# Edits to a minibinder against an Alicyclobacillus TetR-like protein

The target was a TetR-like C-terminal domain-containing protein from Alicyclobacillus.

Target sequence (possibly a single domain): MVSDYVPDTGDLRSDVLALLRHVSQRVQAIGMSTLHGLMAEYLDDVPVSAYLYIRQVSMETMMTILKRAAARGEVRVDHITPRMASLLMDLVRHELFFTNLELPEEAIVEIVDDIFLLLVRLRG

Starting binder sequence: SSPWGAFWALFDIILLVLIFVPPKNPKSAGIPDFDDPEDLKDFKETLKEEIKKYREIAEKEEKKEEQ

Computed backbone of the complex, before any changes:
Amino acid sequence: MVSDYVPDTGDLRSDVLALLRHVSQRVQAIGMSTLHGLMAEYLDDVPVSAYLYIRQVSMETMMTILKRAAARGEVRVDHITPRMASLLMDLVRHELFFTNLELPEEAIVEIVDDIFLLLVRLRG
Amino acid sequence: SSPWGAFWALFDIILLVLIFVPPKNPKSAGIPDFDDPEDLKDFKETLKEEIKKYREIAEKEEKKEEQ
């Protein structure tokens, strides 16, 4: 599954920055030519309804990070909705799709500091 | 009937495998080299396993709704 990479740096900001920097590094490795080839090869194998279940993986990762932050007193996880827990990776997917797999450091910091942390600390 | 759901699902599966699924080959050091045919083969095998997993989940949910 995805148990090998859930950042646990002791701080919510550091955890989500580590996650997005990891995403940026891994995504750069694949490249658009390989991505297009994989999409062409496997698209017919994927059921249309699968979308509902796939997003649970990134939400579980985010809930793990948020629960650790809540245990440290940084947020109140009981005020975090599933949509808020999925927001970080949803913004990342959107960025990657429209920039052809680019997630620059400036976008990472903006998504984390100016959007995600403001939202979860305001509600939590 | 809409291909957009399958498109986004596959895009997400590829990202999840790339980001969160550790490579089975320790030589990859956690980052596949997609110019290396062995790394690409291993990634494709993992991708097929994940696609199969989500197909089975979708089929199970459809059976529950058909009662």

All structures and all shifts in binding described here came from computation, and none was checked by experiment.

## Round 1: p.Phe11Met/p.Ile14Val/p.Leu15Gln/p.Phe43Met

The p.Phe11Met/p.Ile14Val/p.Leu15Gln/p.Phe43Met variant was predicted to bind far more weakly than the starting design, which remained the baseline. On the binder's first helix, Phe11, Ile14 and Leu15 had together covered target Leu35, Leu38, Met39, Leu96 and Phe97, while Phe43 on its second helix had met target Leu38. Smaller or more polar side chains probably suited this hydrophobic surface poorly, but the variant could not be placed reliably on the target.

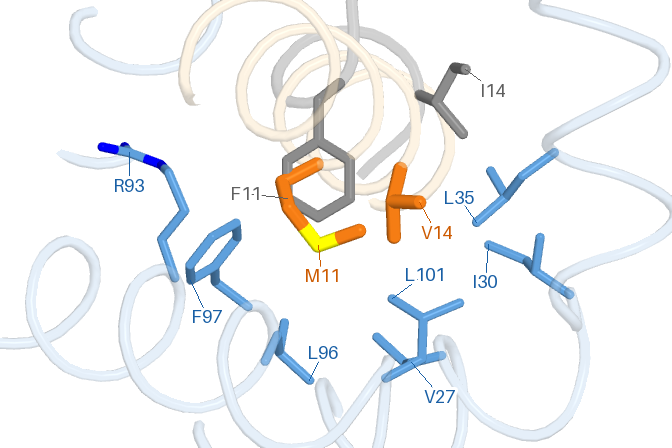
Binder edits p.Phe11Met/p.Ile14Val, with old side chains in gray, new ones in orange, and target residues including Leu35, Leu96 and Phe97 in blue. Throughout, dashed lines are the polar contacts of just the one model drawn; a bond that most other predictions lack is treated as absent in the text.

## Round 2: p.Ala9Leu/p.Ile13Leu/p.Phe43Leu/p.Ala58Glu

Much weaker binding was predicted for p.Ala9Leu/p.Ile13Leu/p.Phe43Leu/p.Ala58Glu, and the edits were dropped. Binder Leu9 retained alanine's contacts with target Ala50 and Tyr51 and added Val46 and Val48, but binder Leu13 only grazed target Ile54, where isoleucine had packed. Binder Leu43 still met target Leu38, and position 58 stayed peripheral. Extra bulk at position 9 may have displaced the helix, although no edit was tested alone.

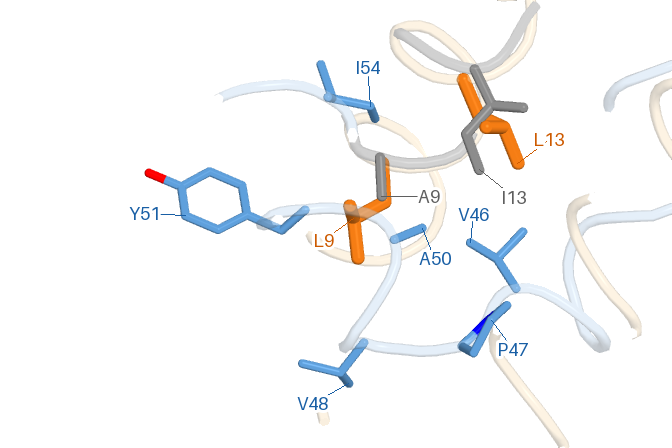
Binder edits p.Ala9Leu/p.Ile13Leu beside target Val46, Val48, Ala50, Tyr51 and Ile54.

## Round 3: p.Ala6Ser/p.Phe34Trp

With p.Ala6Ser/p.Phe34Trp, predicted binding was essentially unchanged, and the baseline stood. Binder Ser6 traded packing against target Val48 for a hydrogen bond to the backbone of target Val46. In the binder's loop, Trp34 covered target Ala29, Ile30 and Thr34 as phenylalanine had, suggesting room for a larger aromatic ring.

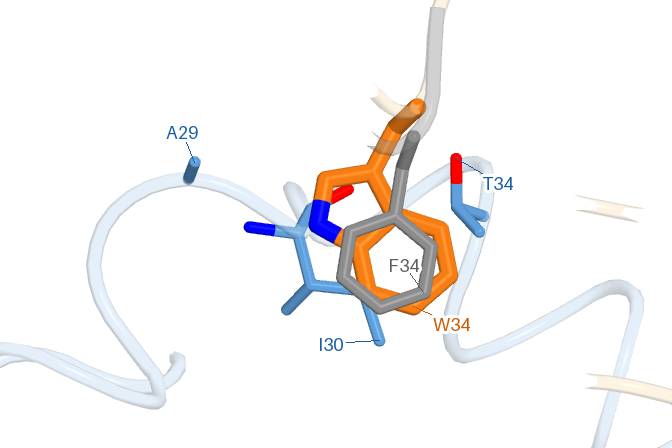
Binder edit p.Phe34Trp beside target Ala29, Ile30 and Thr34.

## Round 4: p.Phe43Pro/p.Lys48Phe

The p.Phe43Pro/p.Lys48Phe variant was predicted to bind much more weakly and was set aside. Binder Phe43 and Lys48 had rested on target Leu38 and Tyr42, respectively, and no dependable model emerged for their replacements. Proline lacks the amide hydrogen needed for helical hydrogen bonding, so it may have disrupted the second helix.

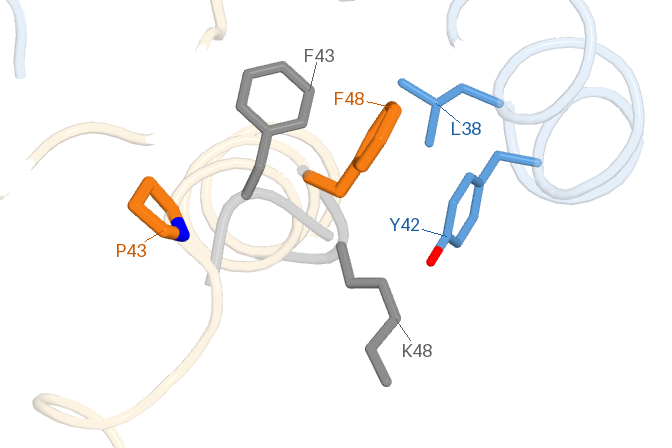
Binder edits p.Phe43Pro/p.Lys48Phe, overlaid on the baseline pose, with target Leu38 and Tyr42.

## Round 5: p.Leu15Gln/p.Leu18Ile/p.Leu47Met/p.Lys48Glu

Predicted binding fell sharply with p.Leu15Gln/p.Leu18Ile/p.Leu47Met/p.Lys48Glu, which was not retained. Binder Leu15 had contacted target Leu96, binder Leu18 had nestled against target Arg26, Val27 and Ile30, and binder Leu47 and Lys48 had shared target Tyr42. The variant's position was too uncertain to assign new contacts. As in round 1, a polar Gln15 near hydrophobic residues was a plausible but unproven cause.

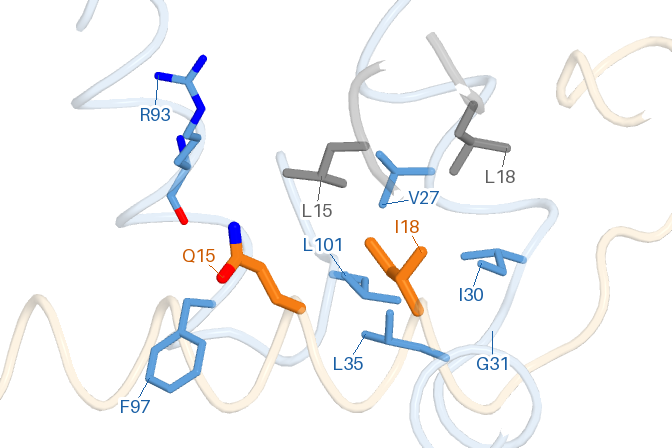
Binder edits p.Leu15Gln/p.Leu18Ile, overlaid on the baseline pose, with target Val27, Ile30, Arg93 and Phe97.

## Round 6: p.Leu16Asp

The p.Leu16Asp variant was predicted to bind more tightly and became the baseline. Leu16, on the binder's first helix, had packed against target Val57, whereas Asp16 formed a salt bridge with target Arg93. Charge pairing probably outweighed the lost hydrophobic contact, though neighbors also adjusted: binder Phe20 exchanged target Val2 for Ser58, and binder Leu15 left target Leu96.

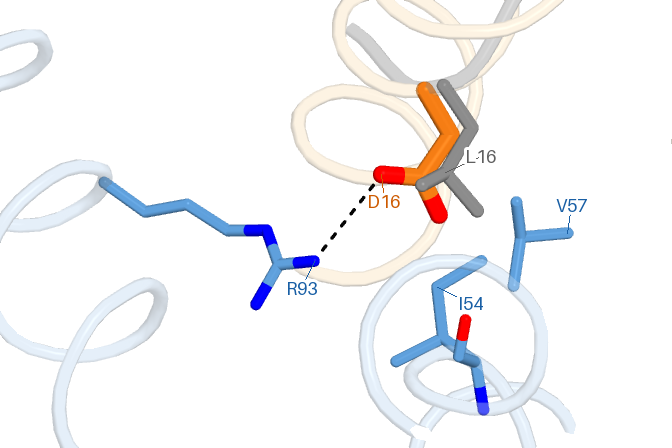
Binder edit p.Leu16Asp beside target Ile54, Val57 and Arg93.

## Round 7: p.Ser2Phe/p.Leu40Asn/p.Lys44Phe/p.Arg55Lys

Carrying p.Ser2Phe/p.Leu40Asn/p.Lys44Phe/p.Arg55Lys, the binder was predicted to bind more weakly, so the baseline held. Binder Phe44 kept target Leu38 but lost lysine's packing against target Tyr42 and salt bridge with Glu41. Binder Lys55 touched target Asp45 without arginine's hydrogen bond to that residue's backbone. These losses may have outweighed the new contact between binder Phe2 and target Leu43; binder position 40 had little contact in either form.

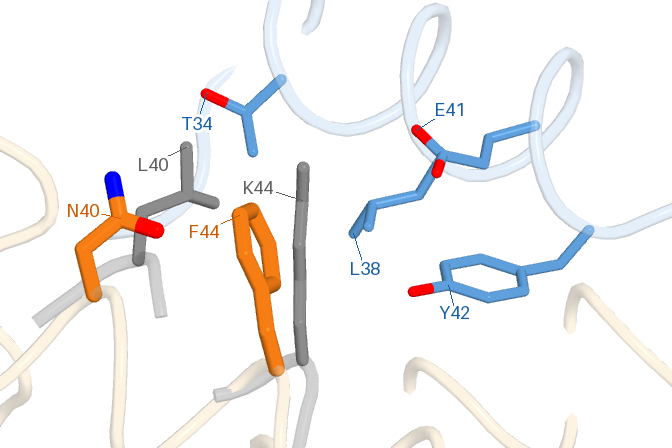
Binder edits p.Leu40Asn/p.Lys44Phe with target Thr34, Leu38, Glu41 and Tyr42.

## Round 8: p.Pro23Val/p.Glu62Asp

The p.Pro23Val/p.Glu62Asp pair made no appreciable difference to predicted binding and was not kept. Binder Pro23 in the loop and Glu62 in the second helix had only brushed target Arg26 and Ser49, respectively. Neither replacement made a lasting contact, so there was apparently little to lose.

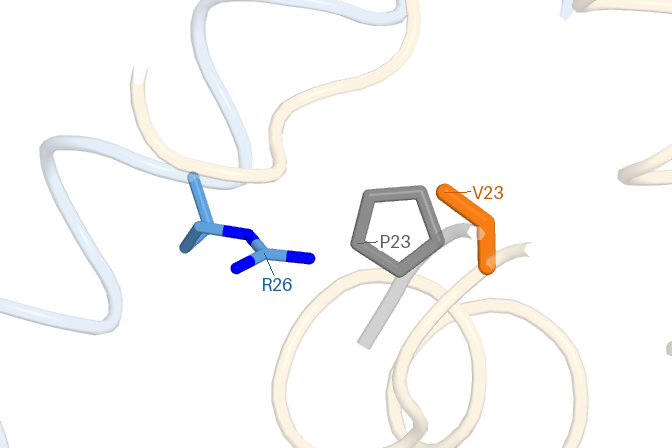
Binder edit p.Pro23Val with target Arg26.

## Round 9: p.Ile31Val/p.Pro32Phe/p.Lys48Ser/p.Glu50Gln

Tighter binding was predicted for p.Ile31Val/p.Pro32Phe/p.Lys48Ser/p.Glu50Gln, and all four edits entered the baseline. Binder Gln50 settled against target Met1, which glutamate had scarcely reached, and binder Ile19 gained a backbone hydrogen bond to target Arg26. However, binder Val31 drew back from target Gln25 and Arg26, binder Ser48 drew back from target Tyr42, and binder Phe32 only skimmed target Ala29. These mixed changes did not clearly explain the gain.

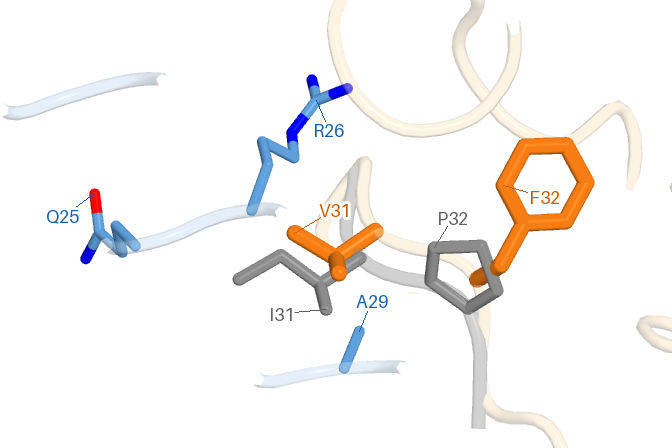
Binder edits p.Ile31Val/p.Pro32Phe with target Gln25, Arg26 and Ala29.

## Round 10: p.Phe7Met/p.Phe34Thr/p.Ile51Val/p.Glu62His

The p.Phe7Met/p.Phe34Thr/p.Ile51Val/p.Glu62His variant was predicted to bind far more weakly and was discarded. Binder Met7 lost target Phe97, binder Val51 lost target Tyr42, and binder His62 lacked glutamate's hydrogen bond to target Ser49. Binder Thr34 hydrogen-bonded to the backbone of target Ala29, but backbone bonds from binder Ile19 and Gly30 to target Arg26 disappeared. Reduced hydrophobic bulk at several sites probably contributed.

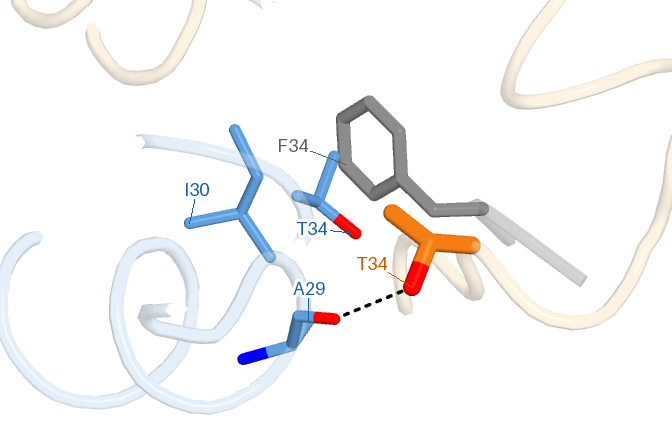
Binder edit p.Phe34Thr beside target Ala29, Ile30 and Thr34.

## Round 11: p.Trp8Tyr/p.Leu10Tyr/p.Phe34His/p.Arg55Trp

A large loss of predicted affinity followed p.Trp8Tyr/p.Leu10Tyr/p.Phe34His/p.Arg55Trp, leaving the baseline in place. Binder positions 8, 10 and 34 lost their packing against target Phe97, Met39 and Thr34, respectively, and binder Trp55 lacked arginine's hydrogen bond to target Asp45. Binder Tyr10 and His34 formed hydrogen bonds to the target backbone at Tyr42 and Ala29, but these apparently could not compensate.

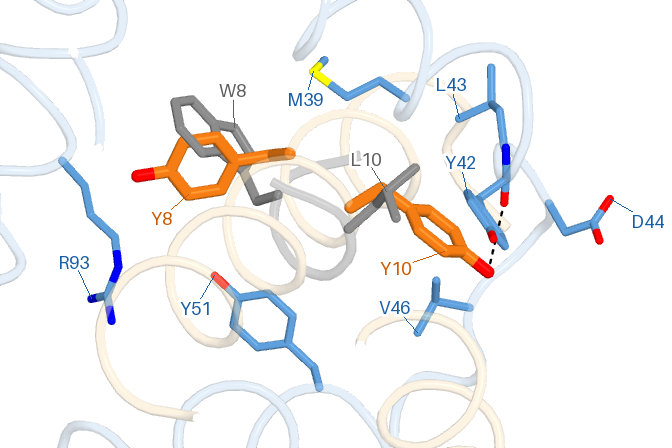
Binder edits p.Trp8Tyr/p.Leu10Tyr with target Met39, Tyr42, Leu43, Tyr51 and Arg93.

## Round 12: p.Gly5Gln

The p.Gly5Gln variant was predicted to bind about as tightly as the baseline and did not replace it. Gly5, early in the binder's first helix, had hardly touched target Val48 and Tyr51. Glutamine reached far enough to lie against that tyrosine, but this contact seemed to add little.

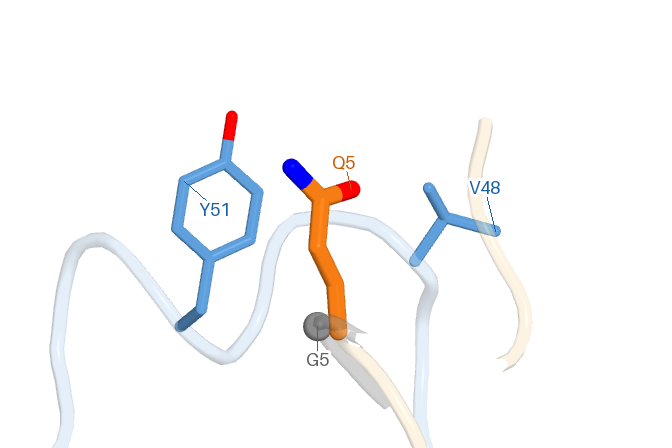
Binder edit p.Gly5Gln beside target Val48 and Tyr51.

## Round 13: p.Gly5Gln/p.Asp12Ser

With p.Gly5Gln/p.Asp12Ser, the binder was predicted to bind more tightly, and both edits were carried forward. Binder Ser12 gave up aspartate's salt bridge with target Arg93 and packed against target Ile54. Binder Gln5 contacted target Val48 and hydrogen-bonded to target Tyr51, while binder Phe11 and Leu15 gained target Leu96. Because p.Gly5Gln alone had been neutral, p.Asp12Ser appeared decisive, at least alongside Gln5. An uncharged residue there may have let the helix seat better.

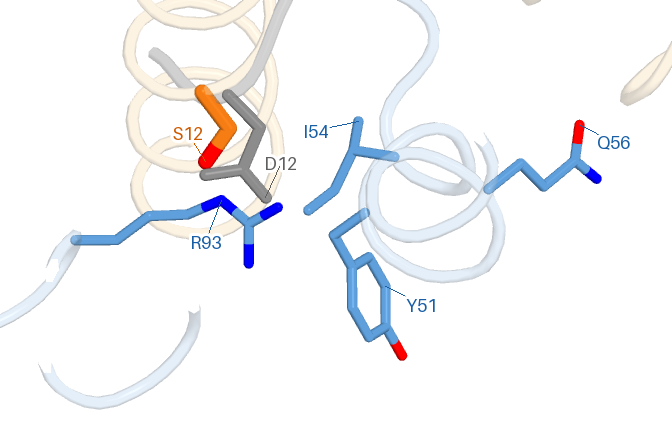
Binder edit p.Asp12Ser with target Tyr51, Ile54, Gln56 and Arg93.

## Round 14: p.Leu10Gln/p.Leu18Ile/p.Val21Leu/p.Glu61Thr

The p.Leu10Gln/p.Leu18Ile/p.Val21Leu/p.Glu61Thr combination greatly weakened predicted binding and was rejected. Binder Leu10 had sat among target Met39, Tyr42, Leu43 and Val46; glutamine hydrogen-bonded to the backbone there but packed only against Leu43. Placing an amide in this hydrophobic site was probably costly, although binder Thr61 also lost target Tyr53 and binder Gln5 lost target Tyr51. Binder Ile18 and Leu21 preserved their predecessors' contacts.

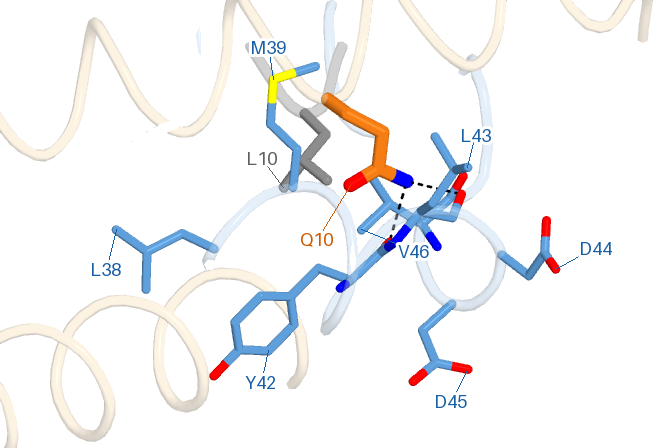
Binder edit p.Leu10Gln among target Met39, Tyr42, Leu43 and Val46.

## Round 15: p.Ile19Val/p.Val21Asn

Weaker binding was predicted for p.Ile19Val/p.Val21Asn, and the baseline was kept. Binder Val19 preserved the backbone hydrogen bonds to target His22 and Arg26 and the packing against target Val23, and binder Asn21 still met target Met1. The contacts did not account for the decline, though both edits reduced hydrophobic surface.

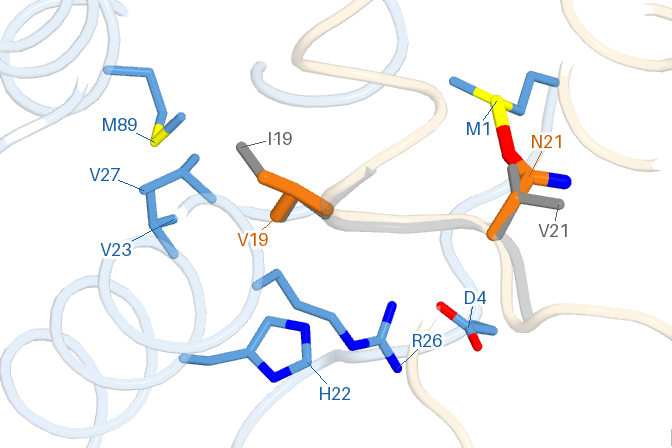
Binder edits p.Ile19Val/p.Val21Asn with target Met1, His22, Val23 and Arg26.

## Round 16: p.Phe7Tyr/p.Ser12Gln

For p.Phe7Tyr/p.Ser12Gln, predicted binding stayed about level, and the edits were not adopted. Binder Tyr7 maintained the ring's contacts with target Met39 and Phe97 and added Leu43. Binder Gln12 kept target Ile54 and reached Arg93. Both edits seemed to conserve the relevant chemistry: an aromatic ring at position 7 and an uncharged polar residue at 12.

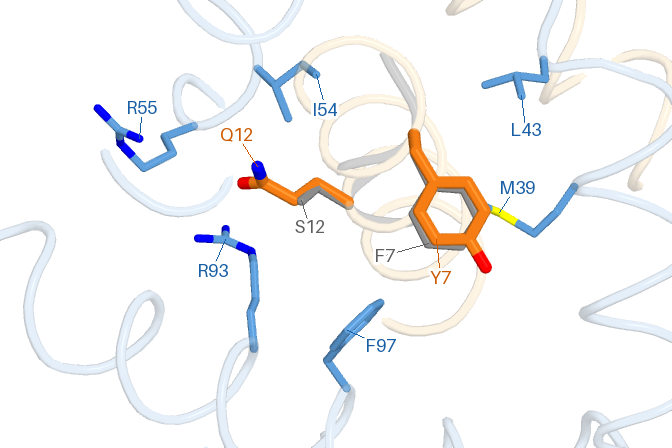
Binder edits p.Phe7Tyr/p.Ser12Gln with target Met39, Leu43, Ile54, Arg93 and Phe97.

## The resulting design and the target's preferences

The best design came from round 13 and carried p.Gly5Gln/p.Asp12Ser/p.Leu16Asp/p.Ile31Val/p.Pro32Phe/p.Lys48Ser/p.Glu50Gln. It was predicted to bind far more tightly than the starting design, through a confidently modelled interface.

Final binder sequence: SSPWQAFWALFSIILDVLIFVPPKNPKSAGVFDFDDPEDLKDFKETLSEQIKKYREIAEKEEKKEEQ

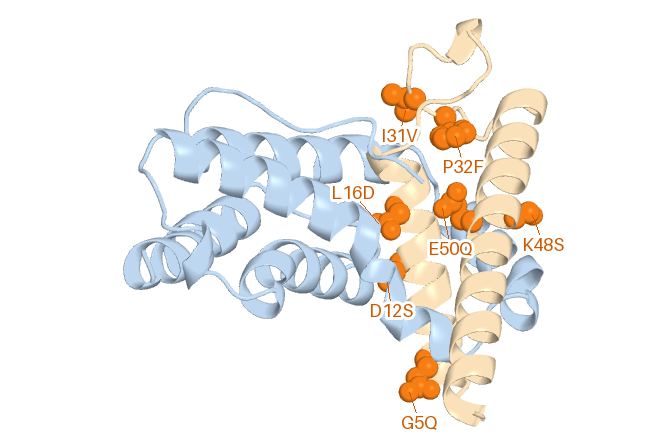
The final complex, with the target in pale blue, the binder in pale orange and side chains that differ from the start as orange spheres.

The predictions favored a hydrophobic face on the binder's first helix, with aromatic rings at positions 7, 8 and 11 and aliphatic side chains at 10, 14 and 15, covering the target around Met39, Leu96 and Phe97. Binder Leu18, Ile19 and a large aromatic at 34 extended this packing to target Val23 and Ile30, while the binder backbone at 18, 19 and 30 engaged target Arg26. On the second helix, the preferred designs kept binder Phe43, Leu47 and Ile51 against target Leu38 and Tyr42, and paired binder Lys44 and Arg55 with target Glu41 and the Asp45 backbone.

Polar residues were favored at particular binder sites: serine or glutamine at 12, alongside Gln5, and aspartate at 16, although its salt bridge was absent from the final model. The predictions disfavored variants with polar residues at 10 or 15, smaller polar residues at 34, added bulk at 9, proline at 43, or replacements for Lys44 and Arg55. Those warnings all came from combined edits and so remained tentative for any one position. Across the series, new hydrogen bonds to the target backbone did not improve predicted binding when they came at the expense of hydrophobic packing.